The target is a rubrerythrin diiron-binding domain-containing protein from a Spirochaetota bacterium.

Target sequence: MSKPFRKILVKLILEKAIMFEENSYRFYESALSMTASGDAADLLNKLLAAELRHRLKLEEIQNTGELETKTAYISGRDKPDQDEELDMISRGWPVLNPRSSREEILEVALAREKSACSFYNNLYEKSRIKIAEELFGMLAREESEHVIWISEVINGITR

Starting minibinder sequence: NNGKTPKERFEEILAEFADDLIYFHEIQAFLYPEELKTPLETLDAMEYIVKTELKDDFNPEEKLALAILFSIFKKIAAQ

Here is the predicted structure of the unmutated complex.
């Protein structure tokens, strides 16, 4: 049964990943609308653009029915060293309110990106199709970079 | 087939079936942890996929083997 069945399972995973990226995009869109210009707004713009690129890439693969991006640029296997206590899907994350502080927004963003790291790292470890493994490894690496970006802004704030 | 007895072919299909069932359960548990399937529900979902999405991916001998395996595993899961 093997290979055809596993491709169906990867399609189910893609559906969930697209939902995850849509929720992240909506969060950053909302967070940006509540944030005054400055370093936090610049960060949120970068994150919004990144999540849009992730969603569009996943949707493109879903729509073509192709998971073998031939010679996809193999980004190497980087497992995030970030904590793994955040390993769940962000379907029910707290809704920001108009009175959320800059610090509260950044803390929720950090938690969401750590969860994204964990999500894609788990998909990387569970993949049994090489091309899907490479895709999720790359996405996990990119989400770990976002954790670093947010952490740097938070640390600059607290000084 | 020329290189394999019918018993050997069935044993290969059985091994792949068992591995795919385990993998399907792992993926479902990861994606929907609040809605874990029972073993019987997992088997029903797997059979539905085989009969619909993969209908044309198996020859008649393979379809027969899979039907036998679903019947056996469902009886075990119902106990």

Every structure and every change in binding described here was predicted by computer, and none was measured.

## Variant 1: D20S

D20S, in the binder's first helix, was predicted to weaken binding. Asp20 had rested against the target's Met1, Ser2 and Phe5, with a hydrogen bond to the Ser2 backbone and a salt bridge to Arg6. Serine kept only the Phe5 contact, probably because it is too short and lacks the charge for those polar interactions.

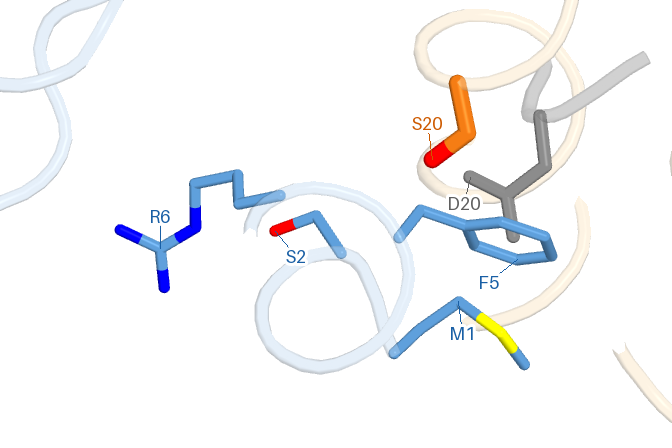
D20S near the target's Met1, Ser2, Phe5 and Arg6, with the old side chain in gray, the new one in orange and target residues in blue. Throughout, dashed lines are the polar contacts of just the one model drawn; the description keeps to bonds found in a majority of the models.

## Variant 2: T42V

With T42V, in the second helix, the binder was predicted to bind far more tightly. Neither threonine nor valine made steady contact with the target. Elsewhere, the binder's Phe17 and Leu21 settled against target Phe5 and its Tyr23 reached target Met1, while its Met46 let go of both. Replacing a hydroxyl with a methyl group may have adjusted how the binder's helices sat together. This became the working design.

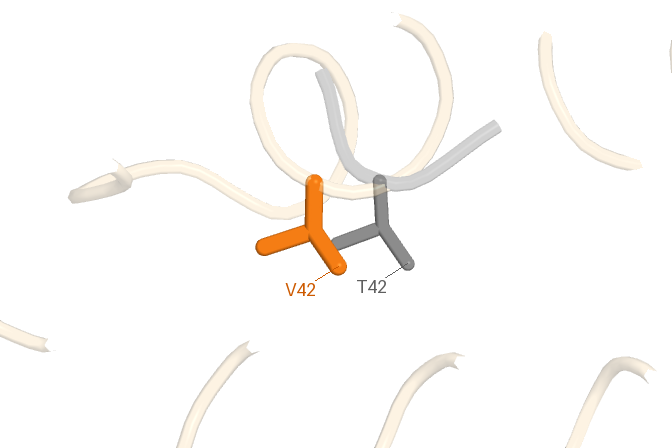
T42V, with the old binder laid onto the new pose and no target residue near enough to draw.

## Variant 3: Y23W, F30Q, V50Y

Together, Y23W, F30Q and V50Y came out far behind in the prediction. The pose shifted. In the first helix, tryptophan kept Tyr23's hydrogen bond to the backbone of target Lys126 but lost the one to Arg128. Glutamine hydrogen-bonded to the backbone of target Phe119 but gave up Phe30's packing against Asn122 and Lys126. Tyr50, like the valine before it, lay against target Phe5. No single mutation could be blamed.

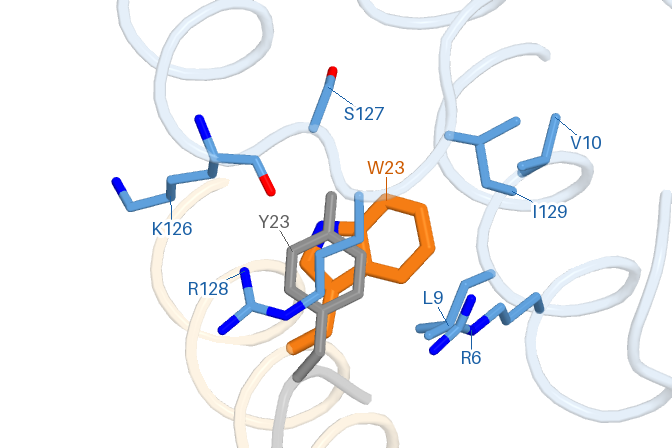
Y23W near the target's Arg6, Leu9, Lys126, Arg128 and Ile129, with the old binder laid onto the new pose.

## Variant 4: Y23F

Y23F alone was expected to give a much weaker binder. Phenylalanine still lay against the target's Leu9 and Arg128 and picked up Arg6, but it lost Met1, Lys126 and the hydrogen bonds to the target backbone. Since only a hydroxyl had been removed, that group probably helped hold the ring in place.

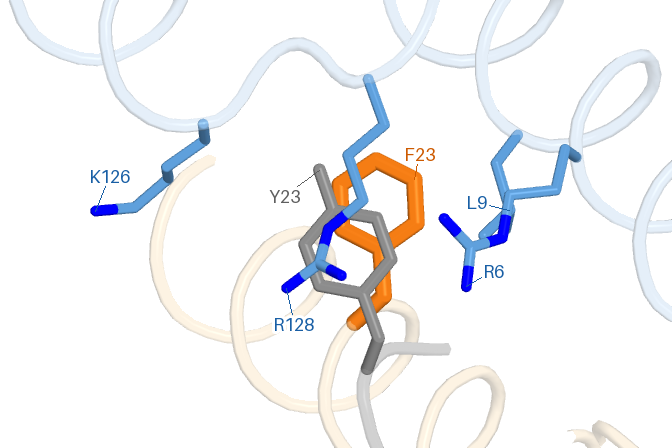
Y23F near the target's Arg6, Leu9, Lys126 and Arg128, with the old binder laid onto the new pose.

## Variant 5: E16S, Q28M, K74Y

The combination of E16S, Q28M and K74Y was predicted to bind more tightly. In the first helix, Glu16 had grazed the target's Met1 and Ser2, whereas serine had no lasting contact, and methionine brushed target Leu12 as lightly as Gln28 had. Position 74, in the third helix, stayed off the interface. The binder's Tyr23 even lost its hydrogen bond to target Arg128, so the contacts did not explain the gain. All three mutations were carried into the working design.

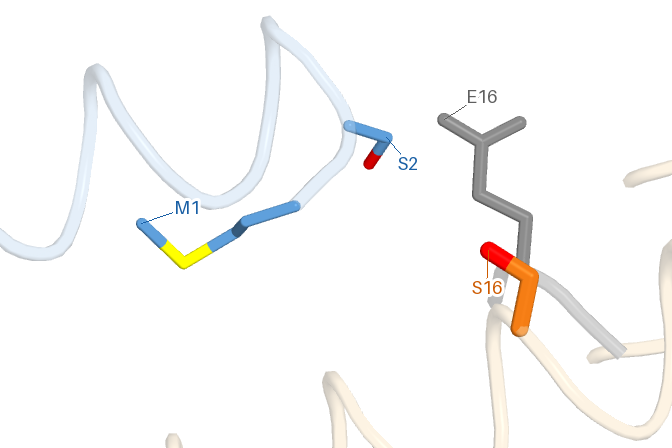
E16S beside the target's Met1 and Ser2.

## Variant 6: D19R, F30L, I49M

D19R, F30L and I49M were predicted to be harmful as a set, and the working design stayed as it was. Binder position 19 only skimmed target Arg128 with either charge. Leucine kept Phe30's contacts with the target's Asn122 and Leu123 but lost Phe119 and Lys126, while methionine at 49 traded target Ile8 for Leu12. The reduced coverage at position 30 was a plausible cause, though it was not isolated.

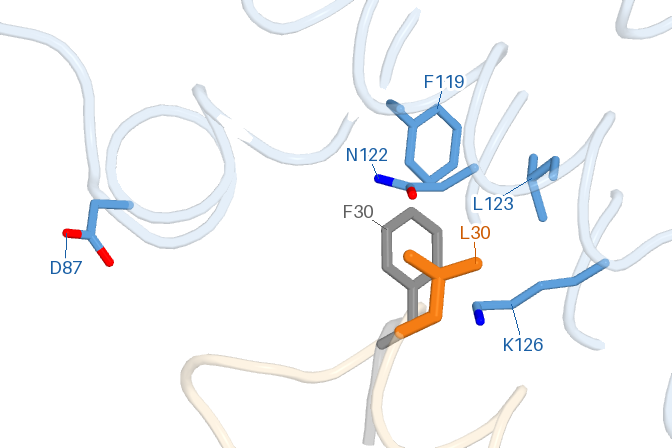
F30L near the target's Phe119, Asn122, Leu123 and Lys126.

## Variant 7: P60D

P60D, in the third helix, left predicted binding about the same. Neither residue made steady contact with the target, which probably explained the tolerance. The mutation was not kept.

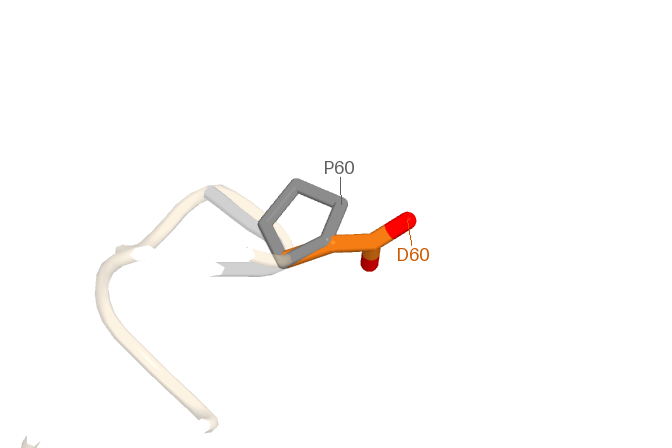
P60D, with no target residue close enough to draw.

## Variant 8: L21R, L31I, F58K

The variant carrying L21R, L31I and F58K was predicted to bind far more weakly. It could not be placed reliably on the target, so only the old contacts were informative. The binder's Leu21 and its loop residue Phe58 had both pressed on target Phe5, and its Leu31 on the target's Leu12, Ile13 and Lys16. Positive charges probably suited the nonpolar surface around Phe5 poorly, and isoleucine's branching may have added to the loss.

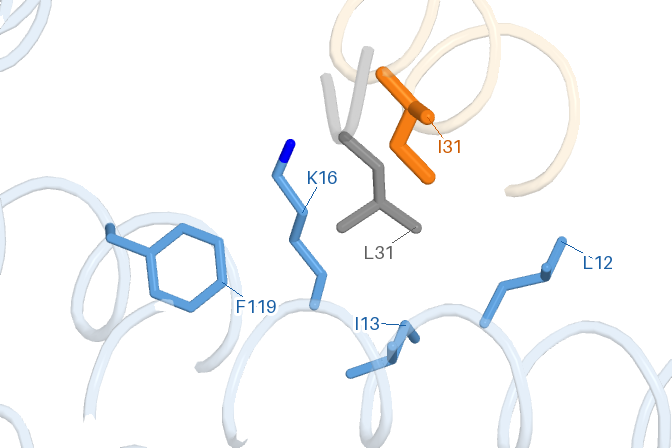
L31I near the target's Leu12, Ile13, Lys16 and Phe119, with the variant laid onto the earlier design's pose.

## Variant 9: E41D

E41D was predicted to be harmless, but no real help. It shortened an acidic side chain in the second helix that had no persistent target contact before or after. The working design kept Glu41.

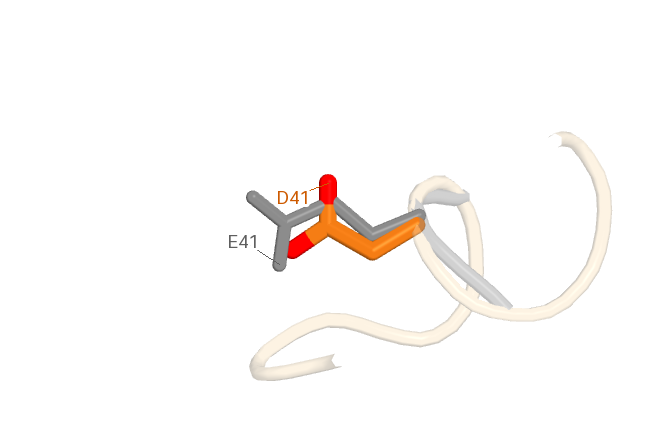
E41D, with the old binder laid onto the new pose and no target residue in drawing range.

## Variant 10: E35L

E35L, in the loop after the first helix, fell far behind in the prediction. Glu35 had only brushed target Lys16, and leucine made no steady contact. Farther away, the binder's Phe24 lost target Phe5 and its Ile49 moved from target Ile8 to Leu12. The acid may have complemented the lysine or supported the loop, but so light a contact hardly accounted for the size of the drop.

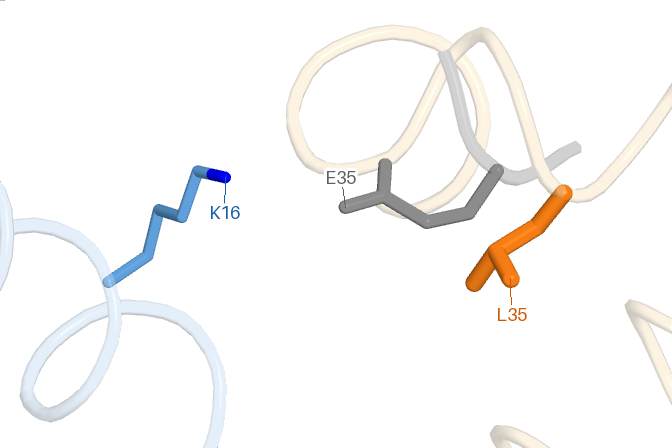
E35L beside the target's Lys16.

## Variant 11: F17L, D19E, E34F

A weaker binder was expected from F17L, D19E and E34F. Leucine retained Phe17's contact with target Phe5, and glutamate lost Asp19's faint touch on target Arg128. In the loop, Phe34 packed against the target's Ser90 and Arg91, where Glu34 had only grazed the arginine. The added packing brought no net benefit, and the contacts revealed no clear culprit.

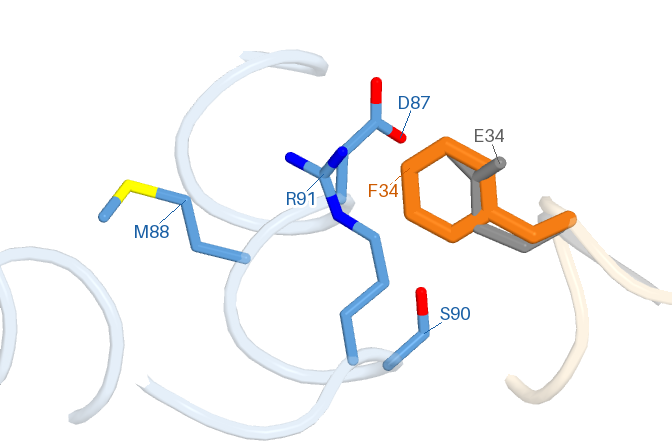
E34F near the target's Ser90 and Arg91, with the old binder laid onto the new pose.

## Variant 12: E26K, F30D, L66R

E26K, F30D and L66R were predicted to be very harmful together. Lysine at binder position 26 removed a salt bridge to target Lys126. Asp30 formed its own salt bridge there and a hydrogen bond to target Asn122, but the ring's packing against Phe119 and Leu123 was gone. In the third helix, arginine lost Leu66's contact with target Phe5. The new polar interactions apparently could not make up for these losses.

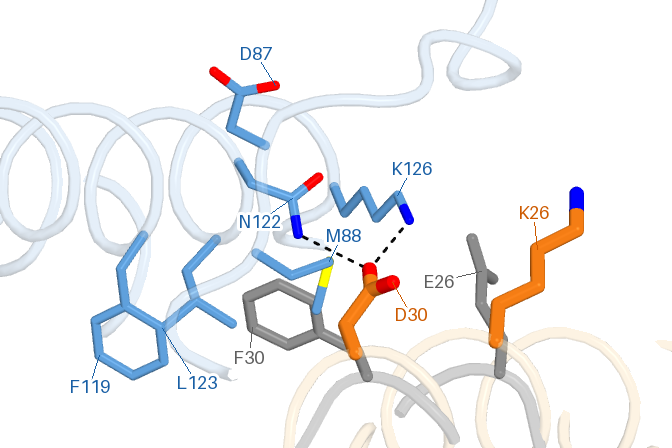
F30D and E26K near the target's Phe119, Asn122, Leu123 and Lys126.

## Variant 13: L31K, V50I, F58W

With L31K, V50I and F58W, predicted binding became much weaker. No trustworthy pose emerged. Lysine would have brought a positive charge to the target's Leu12, Ile13 and Lys16, where Leu31 had nestled. The other mutations enlarged binder side chains beside target Phe5, which Val50 had skimmed and Phe58 had packed against. Charge, crowding or both could have been responsible.

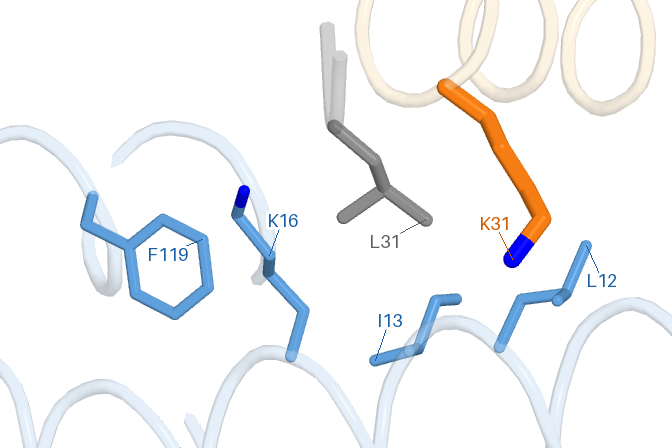
L31K near the target's Leu12, Ile13, Lys16 and Phe119, with the variant laid onto the earlier design's pose.

## Variant 14: F24N, I27V, E34V

F24N, I27V and E34V came out far behind the working design in the prediction. The binder's placement was uncertain. Its Phe24 had covered the target's Phe5, Ile8 and Leu9, and its Ile27 the target's Leu9, Ile13 and Lys126, while Glu34 was peripheral. Shrinking both first-helix residues, and making one polar, probably removed hydrophobic packing from the middle of the interface.

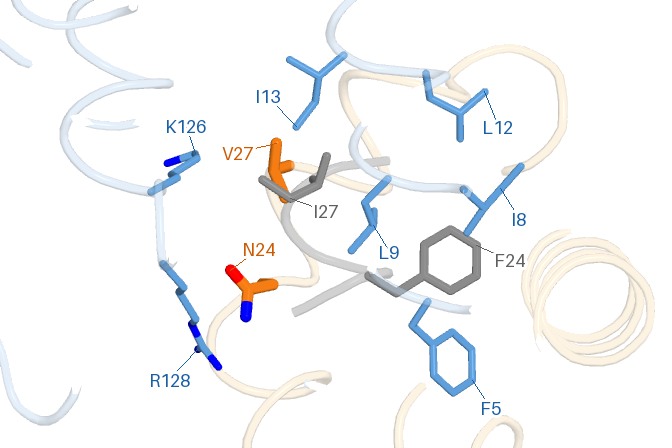
F24N and I27V near the target's Phe5, Ile8, Leu9, Ile13 and Lys126, with the variant laid onto the earlier design's pose.

## Variant 15: L31F

On its own, L31F was predicted to bind far more weakly. The ring kept leucine's packing against the target's Leu12, Ile13 and Lys16 and added Phe119, but the backbone hydrogen bond between position 31 and Lys16 disappeared. The binder's Leu21, Phe24 and Phe58 also lost target Phe5. The site seemed to suit leucine's shape, with the larger ring perhaps unsettling the rest of the interface.

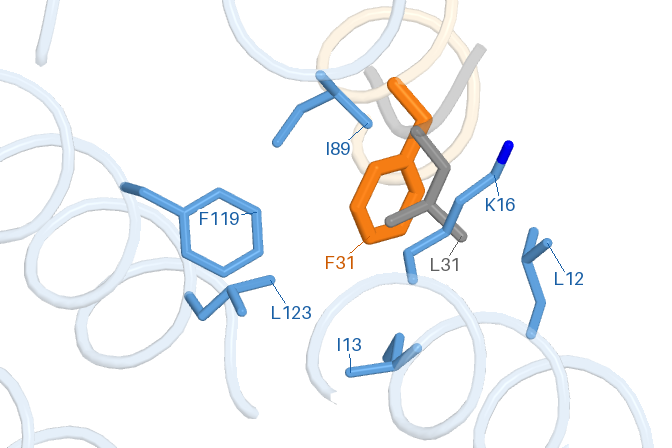
L31F near the target's Leu12, Ile13, Lys16 and Phe119.

## Variant 16: F24W, V50F, L54N

The set F24W, V50F and L54N was expected to make a weaker binder. Tryptophan preserved Phe24's contacts and extended to target Leu12. In the second helix, Phe50 lost valine's light touch on target Phe5, and asparagine gave up Leu54's packing against the target's Pro4 and Phe5, keeping only Ile8. That thinner nonpolar cover may have outweighed anything the tryptophan offered.

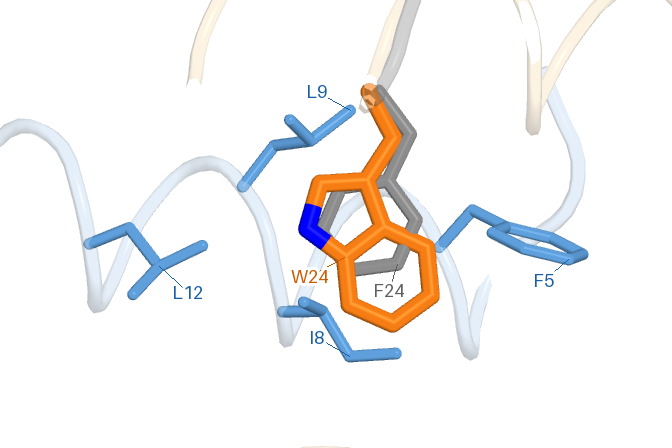
F24W near the target's Phe5, Ile8, Leu9 and Leu12.

## Variant 17: F24Y, I27V, L31H

F24Y, I27V and L31H were predicted to weaken binding greatly. The variant had no dependable pose. The original residues had formed a hydrophobic stripe along the first helix, facing the target's Phe5, Ile8, Leu9, Leu12 and Ile13. Adding polar groups at both ends and shortening the middle probably spoiled that match, though the individual effects could not be separated.

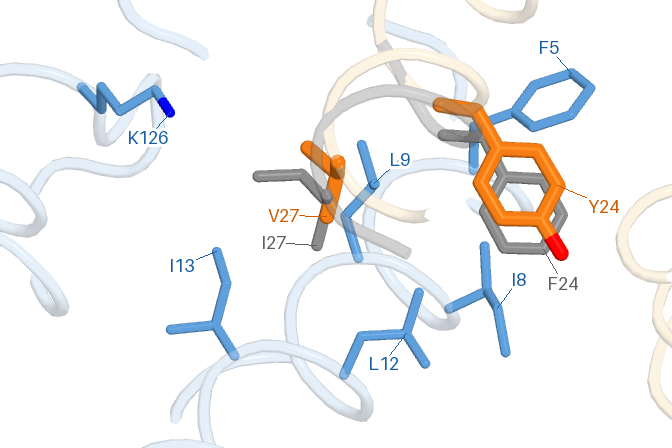
F24Y and I27V near the target's Phe5, Ile8, Leu9, Leu12, Ile13 and Lys126.

## Variant 18: E53I

The prediction put E53I, in the second helix, far behind. Glu53 had lain against target Ile8 while forming a salt bridge with Lys11. Isoleucine did neither and instead met the target's Leu12 and Glu15, while the binder's Ile49 also lost Ile8. Glutamate probably suited this spot by offering both a carbon chain for packing and a charged tip.

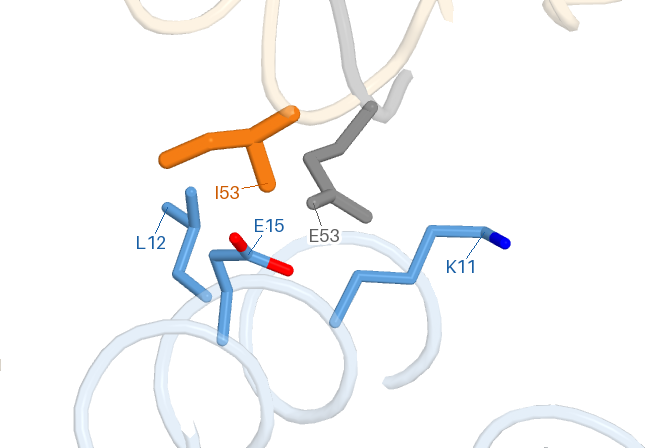
E53I near the target's Lys11, Leu12 and Glu15, with the old binder laid onto the new pose.

## Variant 19: Y23S, F30W, D57S

Y23S, F30W and D57S gave what was expected to be a far weaker binder. Serine lost Tyr23's packing and its hydrogen bond to target Lys126, merely grazing target Gly76. Trp30 reached the target's Pro80 and Leu86 but left Lys126, as did the binder's Ile27. In the loop, Ser57 kept aspartate's contact with target Pro4. The loosened hold around Lys126 was a likely contributor.

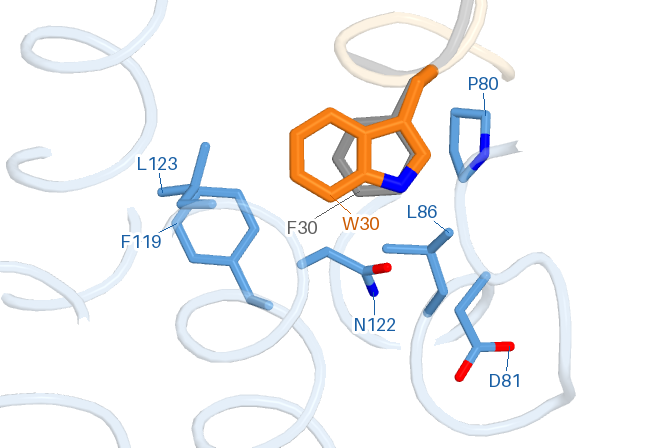
F30W near the target's Pro80, Leu86, Phe119, Asn122 and Leu123, with the old binder laid onto the new pose.

## What the predictions favor

The best design overall was the working design from variant 5, carrying E16S, Q28M, T42V and K74Y. It had a confidently modelled interface and was predicted to bind far more tightly than the start.

Final sequence: NNGKTPKERFEEILASFADDLIYFHEIMAFLYPEELKTPLEVLDAMEYIVKTELKDDFNPEEKLALAILFSIFYKIAAQ

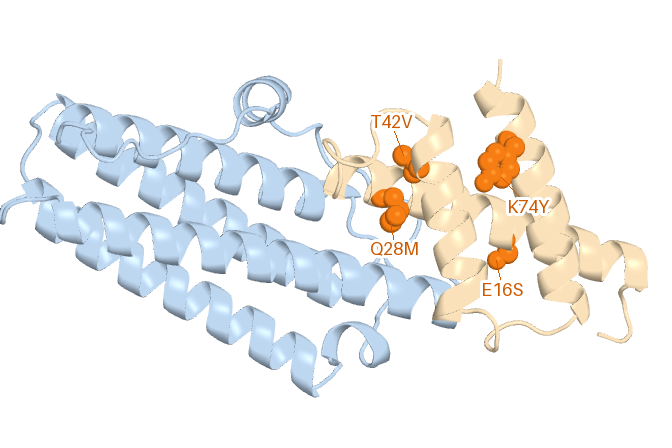
The final complex, with the target in pale blue, the binder in pale orange and the side chains that differ from the start as orange spheres.

The predictions favored a hydrophobic stripe on the binder's first helix, with Phe24, Ile27 and Leu31 covering the target helix from Phe5 to Lys16. The binder's Phe17, Leu21, Leu54, Phe58 and Leu66 gathered around target Phe5, and its Phe30 spanned the target's Phe119, Asn122, Leu123 and Lys126. Most of these were changed only in combination, so leucine at 31 had the most direct support.

Around that core, the predictions favored specific polar groups on the binder: Asp20 by the target's N-terminus, the Tyr23 hydroxyl at the backbone of target Lys126, and Glu53 opposite target Lys11. Glu35 was also worth keeping, for less obvious reasons, and Glu26 paired with target Lys126, though it was never changed alone.

The changes to avoid were charged or polar residues in the hydrophobic core, extra bulk at position 31, and nonpolar replacements for Glu35 or Glu53. The predicted gains came from positions with little or no target contact, above all valine at 42, while the residues carrying the interface stayed as they were.